Researcher: An arginine on the C-terminal helix of sheep interleukin-4 stands out: our starting antibody Fv meets it with a salt bridge, hydrogen bonds and nonpolar packing.

Target: HKCDITLEEIIKTLNILTSRKNSCMELPVADVFAAPKNATEKETFCRAGIELRRIYRSHMCLNKFLGGLDRNLSSLASKTCSVNEAKTSTSTLRDLLERLKTIMREKYSKC

Starting Fv: VH: QVQLVQSGAEVKKPGASVKVSCKAFGYTITDYDMHWVRQAPGQGLEWVGWIDPDDGKTRYAQKFQGRVTMTRDTSISTAYMELSRLRSDDTAVYYCARDLSSTTPAPDSWGQGTMVTVSS VL: DIQMTQSPSSVSASVGDRVTIACQASQYTVAIINWYQQRPGKAPQLLIYKESTLKSGVPSRFSGSGSGTDFTLTINSLQPEDFATYYCQQSGKGLVTFGGGTKLEIK

This is the structural model for those sequences.
Amino acid sequence: HKCDITLEEIIKTLNILTSRKNSCMELPVADVFAAPKNATEKETFCRAGIELRRIYRSHMCLNKFLGGLDRNLSSLASKTCSVNEAKTSTSTLRDLLERLKTIMREKYSKC
Amino acid sequence: QVQLVQSGAEVKKPGASVKVSCKAFGYTITDYDMHWVRQAPGQGLEWVGWIDPDDGKTRYAQKFQGRVTMTRDTSISTAYMELSRLRSDDTAVYYCARDLSSTTPAPDSWGQGTMVTVSS
Amino acid sequence: DIQMTQSPSSVSASVGDRVTIACQASQYTVAIINWYQQRPGKAPQLLIYKESTLKSGVPSRFSGSGSGTDFTLTINSLQPEDFATYYCQQSGKGLVTFGGGTKLEIK
């Protein structure tokens, strides 16, 4: 498979978001990378999308960037994912986005 | 401890082929991509390509496309690079190098290098 | 696609000096940038990965920074063992590219 512009745009958006000093970046999110332990990558991206939508729909901050990221991330995610309502660890939006950036940059290096 | 041990120096004539081996110790070869990087005498580093030893998928620098083949034999934890239709400007030390981790794409553990000399 | 231009090609410096080595991409890149040290007659060694993360065991006098087009390696308080050639390296689009190298010599 060839690298496409969507991956570059995801990384550029993540760079913009993670460089910001914005209190919304410290909002709590589910740690989608901690559980479930055996989730596929597509499922993990689906759960990340749920957390992004929760933030930009509820807090009215960073909406342009988070909405764009959500749309682009959806092309790499499964269409549905199981709701993880069990006691899961939490992290911050910043941590979620930094970990996504790491994953996407690694995909970009090997695509 | 991770260690990559390469085959010995080769002297070849123009037009010949060379196959360099890289035997891995201290880790499971299928878990990490393997790079090949060469360095002509007095020159800089030049990436040749990588192989994913798990499924055998490869990617080559455009300059080598059509002349290089990277393979592996997982049963003996060994990667190979074969370069065909050798020219004098293929004279170089050829290194194998493993990525730092399964998630970090940075050649880190390097073999000792294999000198390939192409001369008439 | 994206070319990596490394400068200077060589530098002479004294023990204790601060040395900065630059690597410039021909256009904005989101690729991973790594830095290597190569001593004469030896295989390269990874110093810094993902622009600024120091590999375990590398002295803290080494640091890296940059994003987009401009990336730097800095050596604070140069030591005799730092004589080497330094390379930046880009990983993106399934390809790897090394910069041309910077030879660091003692005065």

Modeller: That is target Arg105, held by VL Val30, Ala31, Ile32 and Glu51, with each chain numbered sequentially. Nearby, target Lys110 pairs with VH Asp33 and Asp99. All these structures and outcomes are computed predictions, untested by experiment. Each mutant is compared with the template, the best design so far.

Researcher: What does VL Lys55 to Gln do in CDR-L2?

Modeller: It ranks about the same, so the template stays. Neither side chain makes lasting contact with the target, although VL Ala31 now rests against target Tyr108.

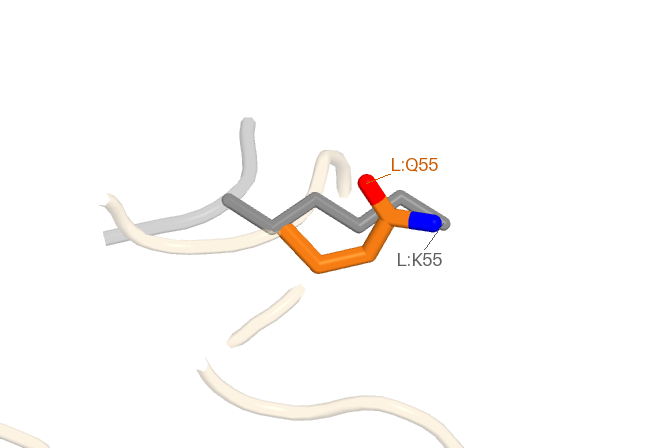
VL Lys55 to Gln, old side chain gray and new orange, with no target residue (blue in other close-ups) near enough to draw. Throughout, dashed lines are the polar contacts of just the one model drawn; the text goes by what most predictions agree on, which may be fewer bonds.

Researcher: And VH Ser102 to Leu and Ala106 to Lys in CDR-H3, with VL Val96 to Arg in CDR-L3?

Modeller: This mutant is predicted to improve binding and becomes the template. The long VL Arg96 hydrogen-bonds to the backbone of target Ser109, which valine's side chain cannot do. Neither VH swap makes steady contact, but VH Thr103 gains a hydrogen bond to target Glu106, while VH Asp99 loses its salt bridge. No single swap can take the credit.

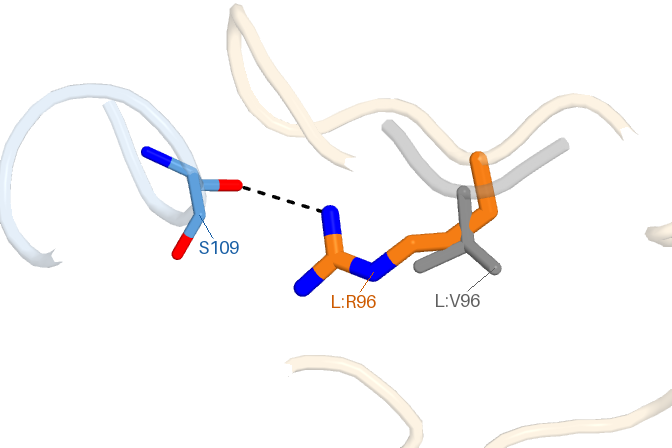
VL Val96 to Arg, with target Ser109.

Researcher: What about VH Thr103 to Ser with VL Lys93 to Gly, in those same loops?

Modeller: The pair ranks worse. Serine preserves the contacts with target Glu106. Glycine keeps a backbone hydrogen bond to target Tyr108 but gives up lysine's salt bridge to Glu8 and packing against Cys3 and Tyr108, which is the likelier cost.

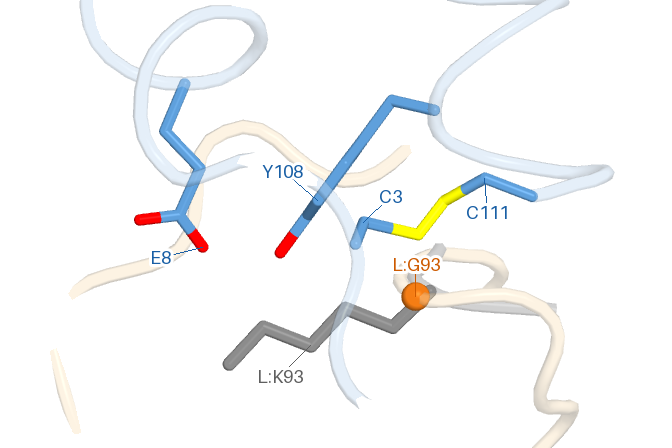
VL Lys93 to Gly, with target Cys3, Glu8, Tyr108 and Cys111.

Researcher: How does VL Ile32 to Trp fare in CDR-L1?

Modeller: Predicted affinity is lower. Tryptophan touches target Glu106 as well as Arg105, but VH Thr103 loses its hydrogen bond to that glutamate. The bulky ring may disturb a polar contact worth more than the added packing.

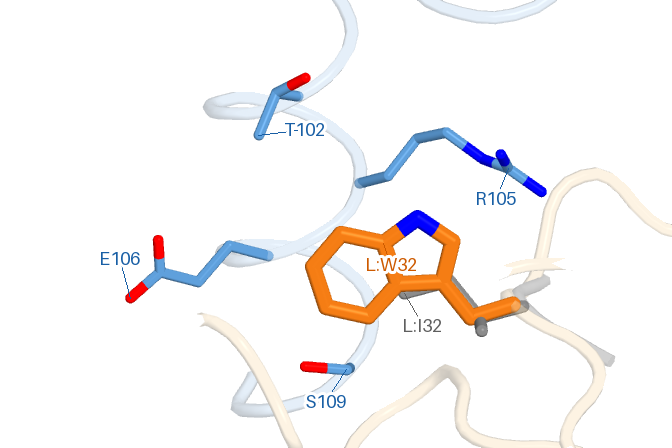
VL Ile32 to Trp, with target Thr102, Arg105, Glu106 and Ser109.

Researcher: Suppose VH takes Thr103 to Tyr, Thr104 to Ser and Lys106 to Ala, all in CDR-H3?

Modeller: That is a predicted loss. Tyrosine only grazes target Thr102 and Glu106, whereas the compact threonine packs and hydrogen-bonds against Glu106. The other swapped positions have no stable contact before or after, so tyrosine is the suspect, though it is not isolated.

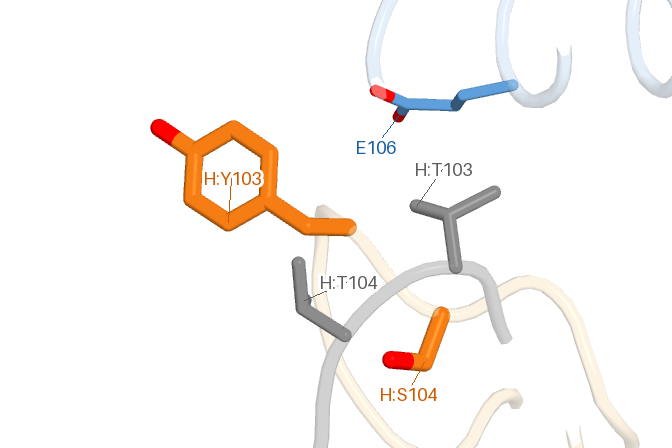
VH Thr103 to Tyr and Thr104 to Ser, with target Glu106 and the old binder overlaid on the new pose.

Researcher: What of VH Thr104 to Lys with VL Val30 to Phe in CDR-L1?

Modeller: Predicted binding is essentially unchanged, and neither swap is kept. Phenylalanine retains valine's packing against target Glu8, Ile11 and Lys12, but loses Tyr108 and the backbone hydrogen bond to Arg105. VH Lys104 finds no steady partner, although VH Asp99 regains target Lys110 and VH Ser101 hydrogen-bonds to target Glu106. Gains and losses may cancel.

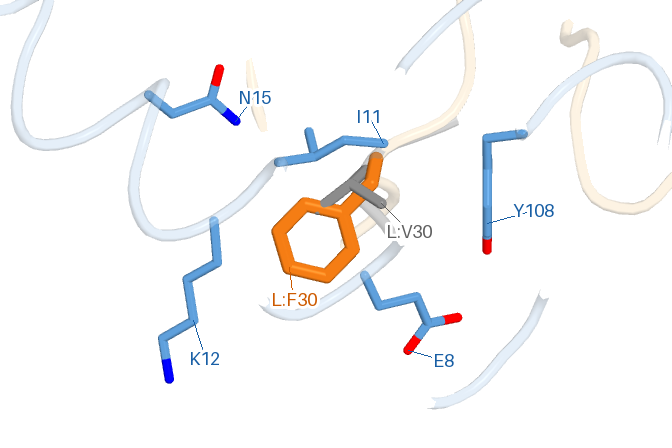
VL Val30 to Phe, with target Glu8, Ile11, Lys12, Asn15 and Tyr108.

Researcher: And Val30 to Met, Lys93 to Trp and Arg96 to Leu, all in VL?

Modeller: The mutant ranks far worse. The old residues hydrogen-bond to target Arg105, Tyr108 and Ser109, but the new Fv cannot be placed reliably, so its contacts are unknown. Replacing charged side chains with hydrophobic ones plausibly removes CDR-L3's anchors.

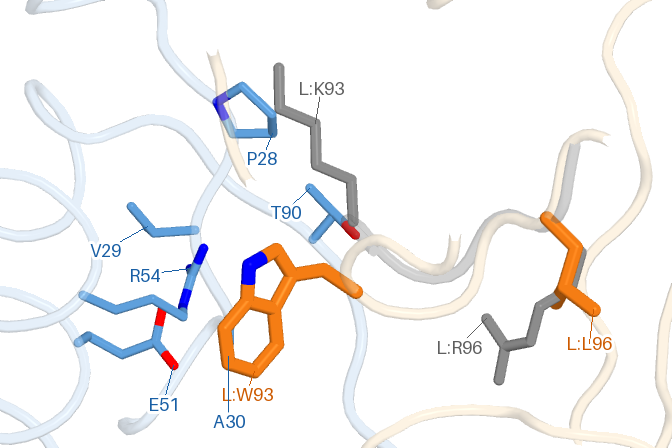
VL Lys93 to Trp and Arg96 to Leu, with target Pro28, Val29, Ala30, Glu51, Arg54 and Thr90 and the old binder overlaid on the new pose.

Researcher: What does VH Thr104 to Lys do alone?

Modeller: It gives a predicted gain and joins the template. Like threonine, the lysine has no lasting target contact, so it probably acts through loop shape or charge. VH Asp99 pairs with target Lys110, while VH Ser101 and the VH Leu102 backbone hydrogen-bond to target Glu106. This suggests that VL Phe30 offsets the benefit in the earlier pair.

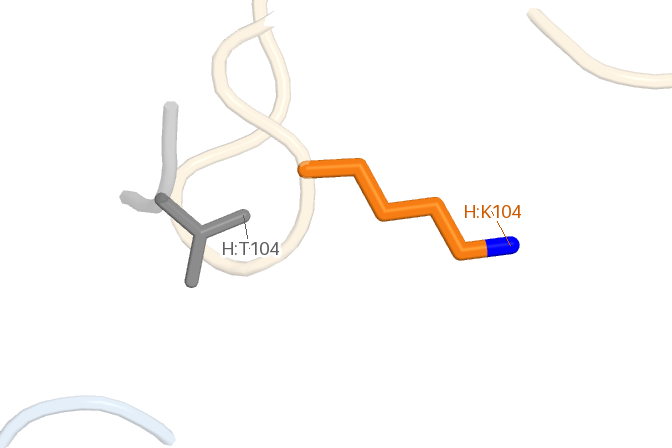
VH Thr104 to Lys, with the old binder overlaid on the new pose and no target residue near enough to draw.

Researcher: And VH Asp108 to Ala, further along CDR-H3?

Modeller: The ranking hardly moves, and aspartate stays. Neither residue engages the target, so this charge seems to matter little.

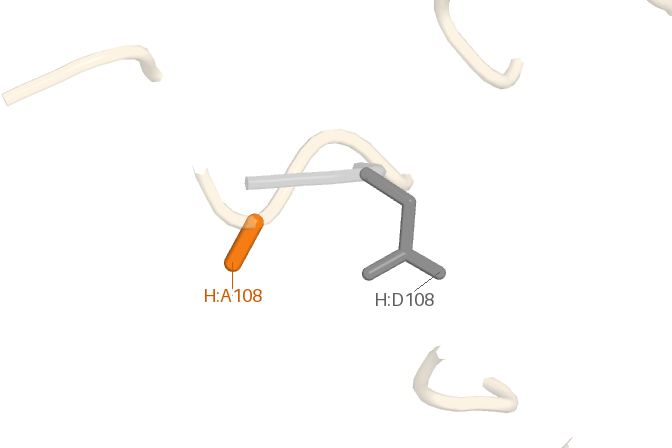
VH Asp108 to Ala, with no target residue near enough to draw.

Researcher: How about VH Pro53 to Asp in CDR-H2 with VH Asp99 to Glu in CDR-H3?

Modeller: Predicted affinity is higher, and both enter the template. Neither new residue holds the target, and VH position 99 actually loses its salt bridge to target Lys110. Instead, that lysine regains VH Asp33 and lies against VH Trp50. An acid for its charged tip and a ring for its hydrocarbon stem may suit it better, though which swap causes this is unresolved.

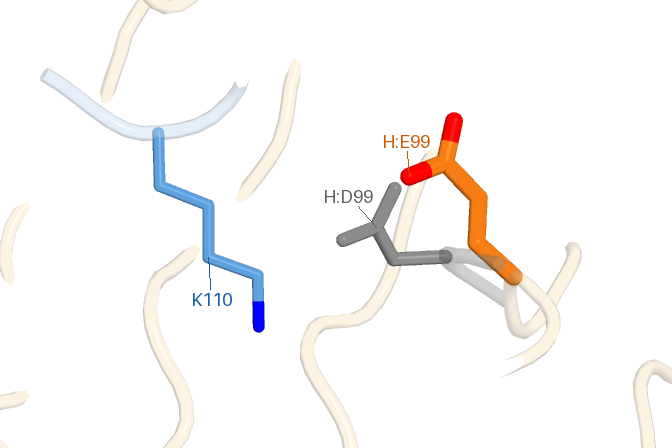
VH Asp99 to Glu, with target Lys110.

Researcher: What follows from VH Glu99 to Asp and Leu102 to Ser, with VL Arg96 to Ser?

Modeller: A large predicted loss. VH Leu102 packs against target Thr102 and Glu106 and makes a backbone hydrogen bond to the latter, whereas serine merely brushes Glu106. VL Ser96 loses target Ser109, and VH Asp99 scarcely reaches target Lys110. The shorter side chains appear to leave the helix poorly supported.

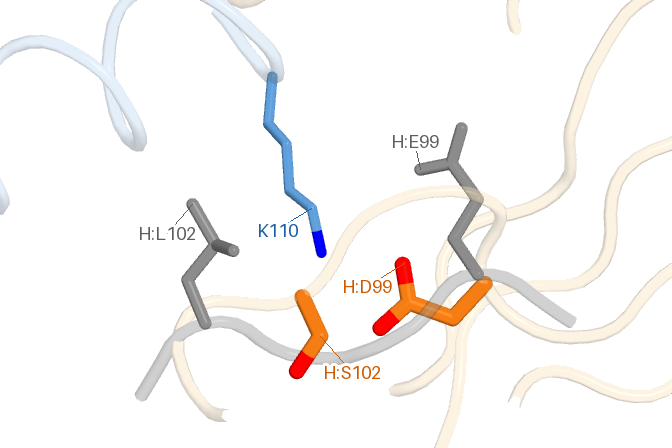
VH Leu102 to Ser and Glu99 to Asp, with target Lys110 and the old binder overlaid on the new pose.

Researcher: And VH Ser101 to Gln in CDR-H3 with VL Gly92 to Asn in CDR-L3?

Modeller: They are predicted to impair binding severely. Both positions only skim the target before and after, so their own contacts do not explain it. VL Val30 loses target Glu8, Ile11 and Arg105, perhaps because the larger residues shift the fit.

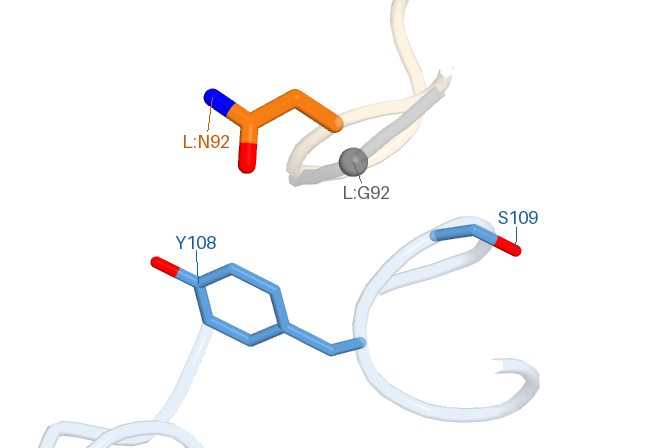
VL Gly92 to Asn, with target Tyr108 and Ser109.

Researcher: What about VH Trp50 to Tyr in CDR-H2, VH Leu102 to Lys, and VL Glu51 to Asp in CDR-L2?

Modeller: Together they rank worse. VL Asp51 keeps the salt bridge to target Arg105. VH Tyr50 trades packing against target Lys110 for a hydrogen bond to its backbone, and VH Asp52 and Asp53 also pair with that lysine. However, VH Lys102 loses leucine's grip and VH Thr103 its hydrogen bond to target Glu106. The added salt bridges apparently cannot compensate.

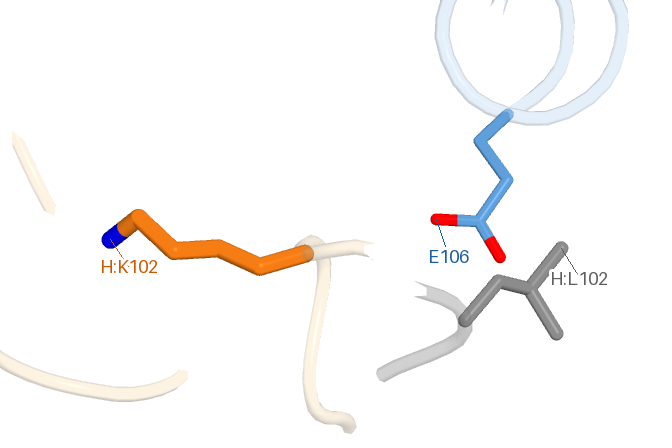
VH Leu102 to Lys, with target Glu106 and the old binder overlaid on the new pose.

Researcher: And VH Arg59 to Gln in CDR-H2, with VL Ser91 to Gln and Gly92 to Lys in CDR-L3?

Modeller: Predicted affinity falls. The shorter VH Gln59 loses arginine's hydrogen bond to the target Cys111 backbone, and VL position 91 stays marginal. VL Lys92 gains packing against target Tyr108, but VL Ala31 loses it, and VL Val30 lets go of target Glu8 and Arg105. Both mutants replacing VL Gly92 thus loosen CDR-L1, hinting that space there is tight.

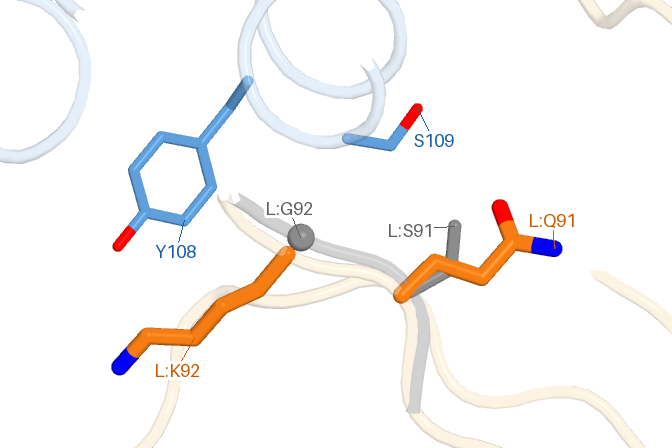
VL Gly92 to Lys and Ser91 to Gln, with target Tyr108 and Ser109.

Researcher: Which design comes out best overall?

Modeller: The one carrying VH Pro53 to Asp, Asp99 to Glu, Ser102 to Leu, Thr104 to Lys and Ala106 to Lys, plus VL Val96 to Arg. It ranks far better than the start, with a confidently predicted interface.

Final Fv: VH: QVQLVQSGAEVKKPGASVKVSCKAFGYTITDYDMHWVRQAPGQGLEWVGWIDDDDGKTRYAQKFQGRVTMTRDTSISTAYMELSRLRSDDTAVYYCARELSLTKPKPDSWGQGTMVTVSS VL: DIQMTQSPSSVSASVGDRVTIACQASQYTVAIINWYQQRPGKAPQLLIYKESTLKSGVPSRFSGSGSGTDFTLTINSLQPEDFATYYCQQSGKGLRTFGGGTKLEIK

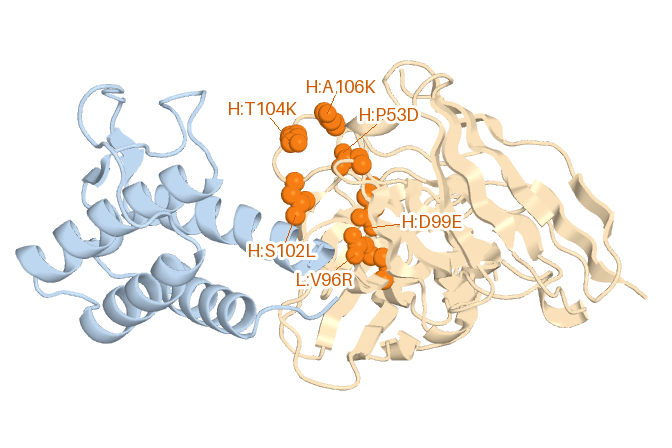
The final complex, target pale blue and binder pale orange, with side chains that differ from the start as orange spheres.

Researcher: So what does this target want from a binder?

Modeller: In VL, the predictions favor compact hydrophobic residues: Val30 against target Ile11, Lys12 and Tyr108, and Ile32 against target Arg105, whose charge meets an acid at VL position 51. They also favor long basic side chains, VL Lys93 for target Glu8 and VL Arg96 for the target Ser109 backbone.

In VH, they favor nonpolar Leu102 and small, polar Thr103 against target Glu106, with VH Lys104 apparently helping indirectly. VH Asp33 and Trp50 give target Lys110 an acid and a ring, while VH Arg59 reaches the target's terminal Cys111.

They disfavor bulky aromatics at VL positions 30 and 32 or VH position 103, enlarging VL Gly92, and removing VH Leu102 or the basic CDR-L3 residues. Most of those warnings come from combined swaps, so they are less certain for any one position.